# Antibody Fv design against Hyphomicrobiales single-stranded DNA-binding protein

The target is single-stranded DNA-binding protein from Hyphomicrobiales.

Target sequence: MSIRNCAEFHIIGNVANIAKLEKVTKVTIAANLRTKKNNNWEDDPHFNTVNIWDKADREYIDGHIQKGDLVRAIGRVRESSYQDANGEKHYVVDLHAKDFARLAKKGE

Starting Fv, numbered sequentially along each chain: VH: EVKLEESGGGLVQPGGSLKLSCAASGFTVYNYFMSWVRQTPDKRLELVAATFPNDPDAYYPDSVKGRFTISRDRAKNTLYLQMSSLKSEDTAMYYCTRSIIQDGGSIDYWGQGTLVTVSA VL: DIVMTQSQKFMSTSVGDRVTVTCKASQNVNTDVAWYQQKPGQSPKGLIYSATNRFSGVPDRFIGSGSGTDFTLTISNVQSGDLAEYFCQQHKGIQFTFGAGTKLELK

Backbone model:
């Protein structure tokens, strides 16, 4: 018996930005995680950019999703890399969305 | 307490290269939309490079694509703009900018700017 | 590219006046418009975001309005410190663009 490997993310938050590039749409999502400091609750927003490659999902987002919408993104976490101007390789985290849904329009 | 301090501008000949730096404090550069915006002598403002929060990619308009590279040094909390194949049209004041968390595009902090002059 | 047009490059005014700076987008940008003020020798400074919201510390006399393609910045009770250049910016996506600016001058 084998257990299938996985590395997944689940983000619920408000859309901060949508960027349609040539082959990928990047949706930046604000997840406002409230924290308690000195017995007071304060906003603690965290931004993550999710990458949407599927053409149908990209078209849906382009036609229906706006800044401020409450969305859910589920997908795969993977390592990616790039080389800087000095030739050094850097490893970063890439969030590849497999399921993207609007939970509420801005203001609802 | 948020500060953006650009440096590295100067006089350079056409075809030359220059690397701009933007030292940031009061926030983590990698977690924000960061951009380079230039102001040409006629006062026009133009985006030349932008980053995405917690993502390795960058955006470049066609006017600089292939010639300019934005990068981030997470340890130094510094944004860079490597410019190559410079043209007279690249003469401008270059600003390091941060966008607000609410919409990812409105700019809440501008550095003081660093002047790049491309002239024979 | 989305073009932001500020049709007036210069506007003459007097202290105490009410002026309206206009900006037109070449296509619908919803409310994804910001306004900036730039005084001589200084970096731009944010005034308005999301078409109507003032940045922190911006006086009430700066009023943004509009949606879609037509946007305005109204300055009531103009003061000498308001004599500057004003730029609109659309940011519907990552490729944000600016208007060419409107310089507010003393009559």
């Amino acid at each position: 018996m084998s257990i299938r490997n996985c590395a997944e993310f689940h983000i619920i938050g408000n859309v901060a930005n949508i960027a349609k590039l040539e082959k990928v749409t990047k949706v930046t999502i604000a997840a406002n995680l409230r924290t308690k400091k000195n017995n007071n609750w304060e906003d603690d927003p965290h931004f993550n950019t999710v990458n949407i490659w599927d053409k149908a999902d990209r078209e849906y987002i382009d036609g229906h999703i706006q800044k401020g919408d409450l969305v859910r993104a589920i997908g795969r976490v993977r390592e990616s890399s790039y080389q800087d101007a000095n030739g050094e390789k850097h490893y970063v985290v890439d969030l590849h969305a497999k399921d993207f849904a609007r939970l509420a329009k801005k203001g609802e | 307490e948020v500060k953006l301090e650009e440096s590295g501008g100067g006089l350079v000949q056409p075809g030359g290269s220059l690397k701009l730096s933007c030292a940031a404090s009061g926030f983590t550069v990698y977690n924000y939309f960061m951009s380079w915006v230039r102001q040409t002598p006629d006062k026009r403002l133009e985006l030349v490079a932008a980053t995405f929060p917690n993502d390795p990619d960058a955006y470049y308009p066609d006017s600089v694509k292939g010639r300019f590279t934005i990068s981030r040094d997470r340890a130094k909390n510094t944004l860079y703009l490597q410019m190559s194949s410079l043209k007279s049209e690249d003469t401008a004041m270059y600003y390091c900018t941060r966008s607000i968390i609410q919409d990812g595009g409105s700019i809440d902090y501008w550095g003081q700017g660093t002047l790049v002059t491309v002239s024979a | 590219d989305i073009v932001m047009t500020q049709s007036q490059k210069f506007m003459s005014t007097s202290v105490g006046d009410r002026v309206t700076v206009t900006c037109k987008a070449s296509q619908n940008v919803n409310t994804d418009v910001a306004w900036y003020q730039q005084k001589p020798g200084q970096s731009p400074k944010g005034l308005i975001y999301s078409a109507t919201n003032r940045f922190s510390g911006v006086p009430d006399r700066f009023i943004g309005s509009g949606s879609g393609t037509d946007f305005t910045l109204t300055i009531s009770n103009v003061q000498s410190g308001d004599l500057a250049e004003y730029f609109c910016q659309q940011h519907k996506g990552i490729q944000f663009t600016f208007g060419a600016g409107t310089k507010l001058e003393l009559k």

All structures and binding outcomes here come from computer prediction, not from measurement.

Step 1. With heavy-chain P53T + light-chain D32Q, predicted affinity falls sharply. In the starting design, heavy-chain Pro53 in CDR-H2 rests against target Thr28 and Phe47, and its backbone hydrogen-bonds to target Thr49. Light-chain Asp32 in CDR-L1 lies against target Lys67. The variant cannot be placed reliably on the target. A looser loop or the loss of a charge beside the lysine could be responsible, and the starting design remains the current lead.

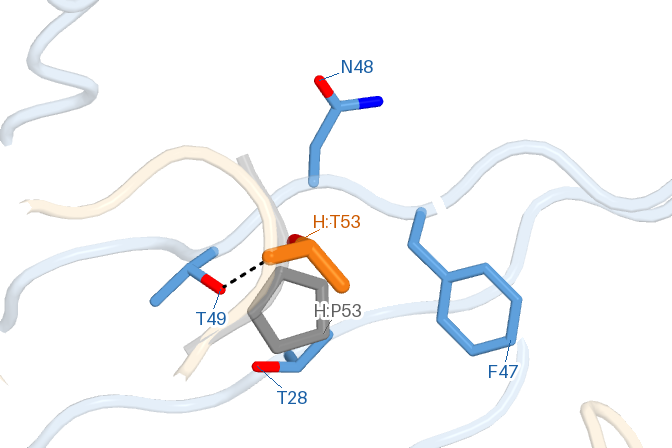
Heavy-chain P53T near target Thr28, Phe47 and Thr49, with the old side chain gray, the new one orange and target residues blue. In every panel, a dashed line is a polar contact in that particular model; the discussion ignores those that don't recur across predictions.

Step 2. Heavy-chain Y59F leaves predicted affinity essentially unchanged. Tyr59 in CDR-H2 only grazes target Leu21, while Phe59 packs against it. The hydroxyl seems dispensable, but the closer hydrophobic contact brings no clear gain, and the swap is not kept.

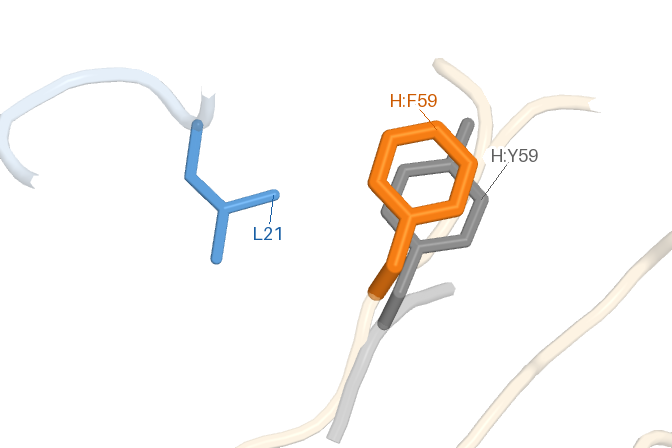
Heavy-chain Y59F beside target Leu21.

Step 3. The combination heavy-chain F52G + D57Y + light-chain K92R is predicted to impair binding. In CDR-H2, Phe52 covers target Ala19, Leu21, Lys26 and Thr49, and Asp57 forms a salt bridge with that same lysine. Light-chain Lys92 in CDR-L3 only brushes target Ile18 and Lys67. The variant's position is uncertain. Losing both a hydrophobic side chain and a charge pair is a plausible cause, though no swap can be blamed individually. All are dropped.

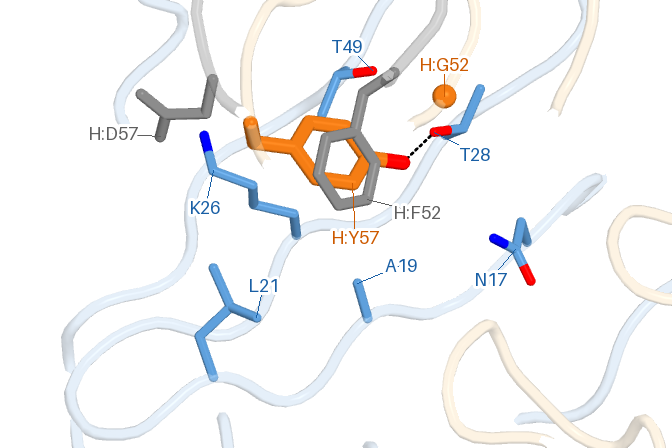
Heavy-chain F52G + D57Y with target Ala19, Leu21, Lys26 and Thr49.

Step 4. The modelled interaction gets much weaker with heavy-chain D55S + Y59H. Asp55 in CDR-H2 makes a salt bridge to target Lys26, touches target Thr49 and hydrogen-bonds to target Asn51, although it also sits near the like charge of target Asp94. Heavy-chain Tyr59 has only its faint contact with target Leu21. No dependable binding arrangement emerges. Serine cannot replace the salt bridge, which makes D55S the likelier cause, but histidine may contribute. Neither is kept.

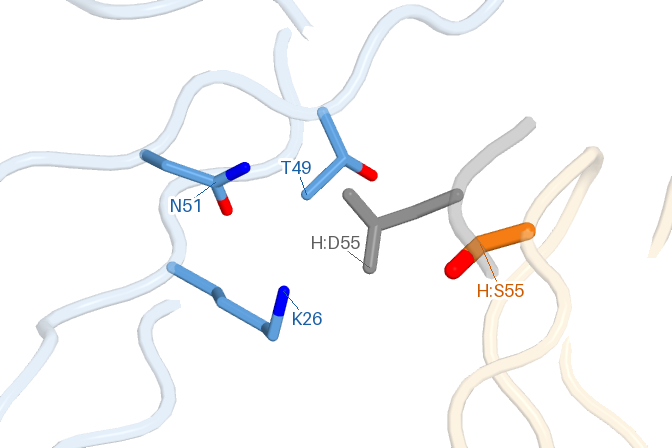
Heavy-chain D55S with target Lys26, Thr49 and Asn51.

Step 5. Heavy-chain D103S gives a better predicted binder. This CDR-H3 position hydrogen-bonds to target Lys67 through its backbone both before and after the swap. Nearby, light-chain Asp32 gains a salt bridge to the lysine, and light-chain His91 loses a hydrogen bond to it. Asp103 was not forming a salt bridge, so removing its charge may let the lysine pair with a better-placed acid. This variant becomes the current lead.

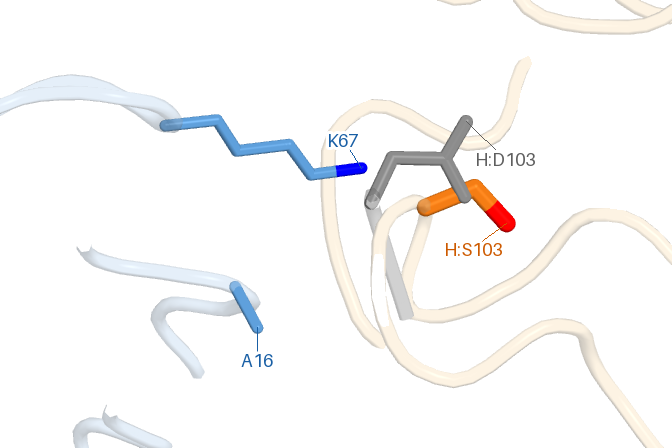
Heavy-chain D103S beside target Ala16 and Lys67.

Step 6. Predicted affinity decreases steeply with heavy-chain F33N. Phe33 in CDR-H1 lies against Asn17 and Thr28 on the target's strands, and with asparagine there the model finds no convincing placement. A small polar amide probably cannot cover the surface that the ring does. This swap is tested alone, so the loss belongs to this position, and Phe33 stays.

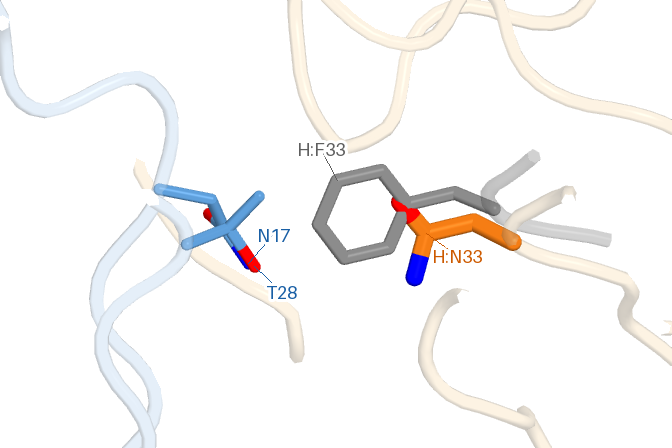
Heavy-chain F33N with target Asn17 and Thr28.

Step 7. Heavy-chain S103H makes little difference to predicted binding. Histidine gives up the backbone hydrogen bond that Ser103 makes to target Lys67 and only skims that residue and target Ala16. New hydrogen bonds link heavy-chain Gly104 to target Ala16, light-chain His91 to target Lys67, and light-chain Ile94 to target Asn17. These may offset the loss. Since serine and histidine do similarly well, shedding the acid probably matters more than side-chain size. The current lead keeps serine.

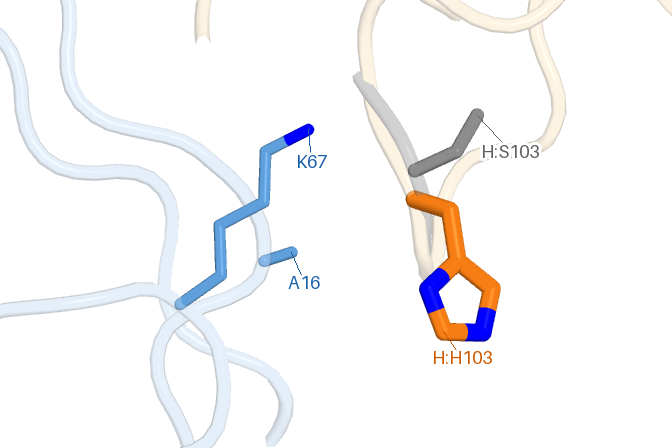
Heavy-chain S103H beside target Ala16 and Lys67.

Step 8. Heavy-chain F52P + G104R yields a far poorer predicted binder. In the current lead, Phe52 contacts target Ala19, Lys26 and their neighbours, while Gly104 in CDR-H3 sits lightly against target Ala16, Asn17 and Lys67. The variant has no trustworthy bound position. Proline could distort CDR-H2, and arginine puts bulk and positive charge beside a lysine. Their effects cannot be separated, and both are discarded.

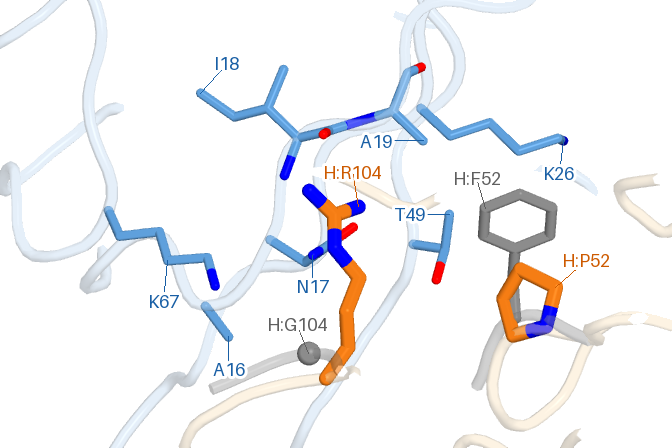
Heavy-chain F52P + G104R laid onto the earlier design's pose, near target Ala16, Asn17, Ala19, Lys26 and Lys67.

Step 9. Heavy-chain F52K + A58V + G104R is predicted to impair binding severely. Lysine replaces the hydrophobic ring at position 52 with a positive charge next to target Lys26. Ala58, also in CDR-H2, has only marginal contact with target Leu21, and arginine again replaces the glycine near target Lys67. The model cannot settle on a complex. G104R is shared with step 8, but position 52 changes both times, so the cause stays open. The current lead is unchanged.

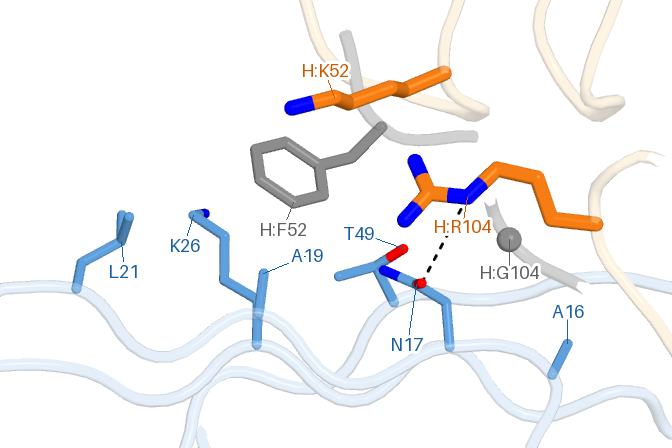
Heavy-chain F52K + G104R with target Ala16, Asn17, Ala19, Leu21 and Lys26.

Step 10. With light-chain D32S, the modelled interaction gets weaker. Asp32 packs against target Lys67 and forms a salt bridge with it, whereas serine hardly reaches it. Heavy-chain Ser103 also loses its backbone hydrogen bond to the lysine, though heavy-chain Pro53 gains contact with target Phe47. Together with step 1, this suggests that an acid beside Lys67 is useful. Asp32 is retained.

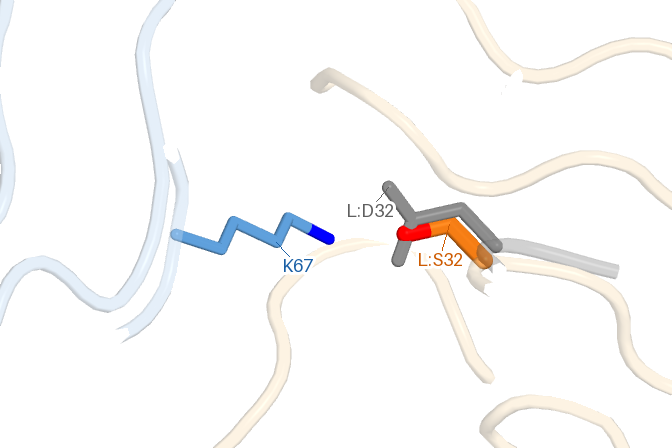
Light-chain D32S beside target Lys67.

Step 11. Predicted affinity falls a long way with heavy-chain D57P. Asp57 lies along target Lys26 and pairs with its charge, and the proline variant has no reliable placement. Proline removes the charge and restricts the CDR-H2 backbone, and either could matter. The tyrosine in step 3 also removes this acid, which fits a role for the salt bridge. The swap is rejected.

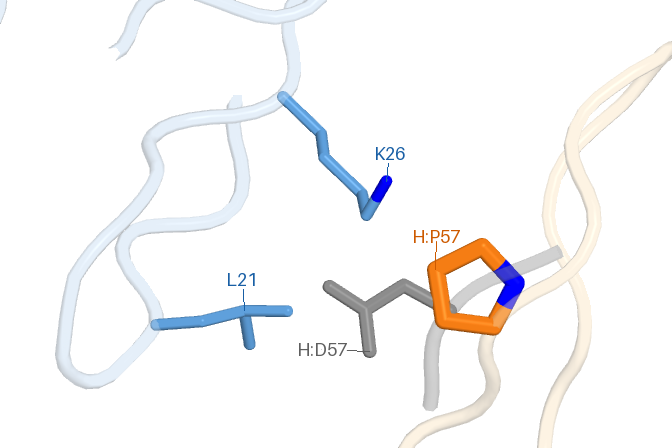
Heavy-chain D57P with target Leu21 and Lys26.

Step 12. Predicted affinity rises with heavy-chain I101T + light-chain H91D. In CDR-H3, Thr101 packs against target Phe47 as isoleucine did. In CDR-L3, Asp91 keeps the backbone hydrogen bond to target Lys67 and adds a salt bridge, while light-chain Asp32 loses its own. Heavy-chain Ser103 now bonds to the lysine through its side chain instead of its backbone. Heavy-chain Pro53 and Tyr80 gain contact with target Phe47 and Ala85, respectively. Position 91 may offer the lysine a better-placed partner, but neither swap is tested alone. Both enter the current lead.

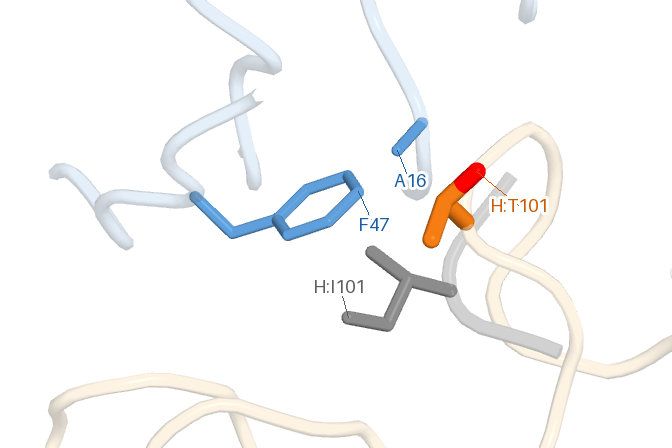
Heavy-chain I101T with target Ala16 and Phe47.

Step 13. Light-chain G93N leaves the modelled interaction about as strong as before. Glycine and asparagine at this CDR-L3 position both make only glancing contact with target Asn17 and Ile18. Light-chain Gln95 loses a hydrogen bond to the backbone of target Lys20, with no evident cost. The added amide seems to find no partner, and the glycine stays.

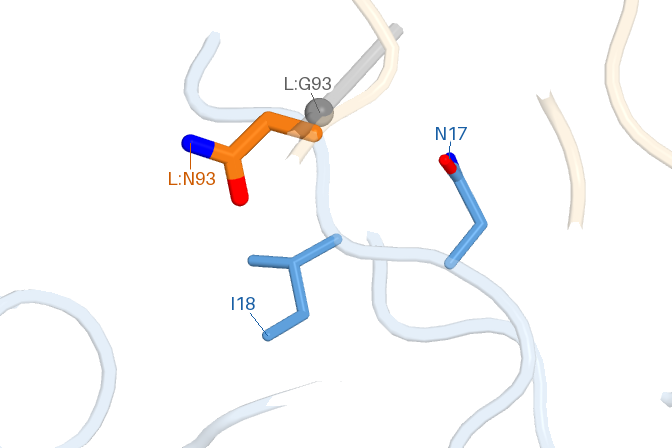
Light-chain G93N beside target Asn17 and Ile18.

Step 14. Predicted affinity decreases with heavy-chain Q102K. Gln102 in CDR-H3 lightly touches target Val15 and Ala16, and lysine keeps only the faint Ala16 contact. Heavy-chain Tyr80 also leaves target Ala85. These small changes do not clearly explain the result, though extra positive charge may be unwelcome in a loop that faces target Lys67. The swap is not adopted.

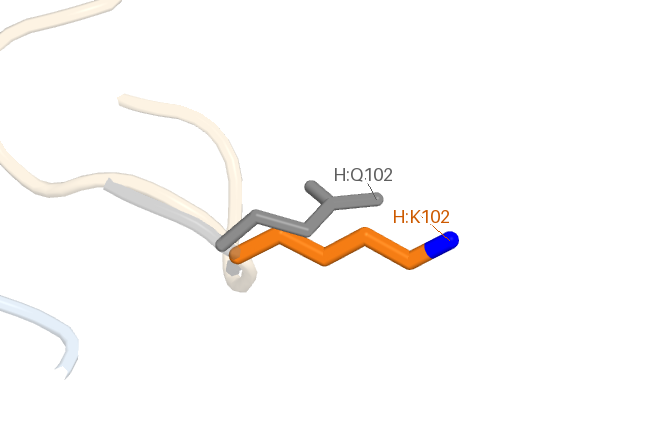
Close-up of heavy-chain Q102K, with no target residue near enough to be drawn.

Step 15. Heavy-chain N31R + F52I + light-chain N30Y is predicted to improve binding. In CDR-H1, Asn31 just touches target Phe47, and arginine extends this loose contact to target Pro45 and His46. Heavy-chain Ile52 packs on target Lys26 and Thr49, where phenylalanine in the current lead meets Ala19 and Lys26. In CDR-L1, Tyr30 keeps the packing on target Gln66 but trades asparagine's hydrogen bond to that residue for one to the backbone of target Gly63. Heavy-chain Phe33 gains target Ala16 and Phe47, and heavy-chain Asp57 gains target Leu21. Meanwhile, heavy-chain Pro53 loses its contacts with target Thr28 and Thr49, and heavy-chain Asn54 its hydrogen bond to target Phe47. Unlike glycine, proline or lysine, isoleucine may preserve both hydrophobic bulk and loop shape at position 52, though no single swap can take the credit. All three are carried forward.

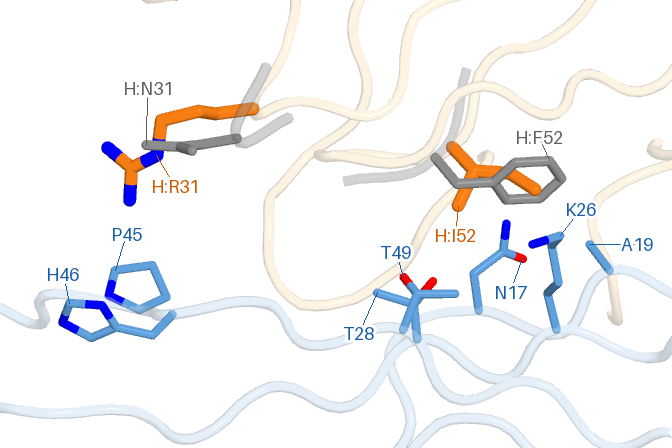
Heavy-chain N31R + F52I with target Ala19, Lys26, Pro45, His46 and Thr49.

The best design is the step 15 variant, which carries heavy-chain N31R + F52I + I101T + D103S and light-chain N30Y + H91D. Its predicted affinity is far above that of the starting design, and its modelled interface is moderately confident.

Final Fv sequence: VH: EVKLEESGGGLVQPGGSLKLSCAASGFTVYRYFMSWVRQTPDKRLELVAATIPNDPDAYYPDSVKGRFTISRDRAKNTLYLQMSSLKSEDTAMYYCTRSITQSGGSIDYWGQGTLVTVSA VL: DIVMTQSQKFMSTSVGDRVTVTCKASQNVYTDVAWYQQKPGQSPKGLIYSATNRFSGVPDRFIGSGSGTDFTLTISNVQSGDLAEYFCQQDKGIQFTFGAGTKLELK

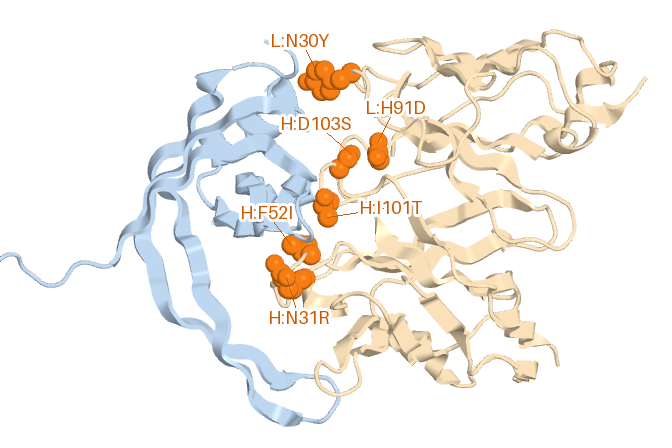
The whole final complex, with the target pale blue, the binder pale orange and the side chains that differ from the start as orange spheres.

For this target, the predictions favor acids placed against two lysines, with hydrophobic packing on the strands between them. Target Lys26 pairs with heavy-chain Asp55 and Asp57. Target Lys67 is held by light-chain Asp91 and Asp32, helped by a non-acidic polar residue at heavy-chain position 103 and the backbone of heavy-chain Gly104. On the strands, the predictions favor the ring of heavy-chain Phe33 over target Ala16, Asn17, Thr28 and Phe47. They also favor a bulky hydrophobic residue at heavy-chain position 52, with heavy-chain Pro53 and Thr101 against target Phe47. Light-chain Tyr30 adds an edge contact at target Gly63 and Gln66, although its separate value is untested.

The predictions disfavor shrinking heavy-chain Phe33 to a small polar residue, removing the acids that face either lysine, and putting lysine at heavy-chain position 102. Glycine, proline or lysine at heavy-chain position 52 and arginine at 104 also look risky, though they appear only in combinations.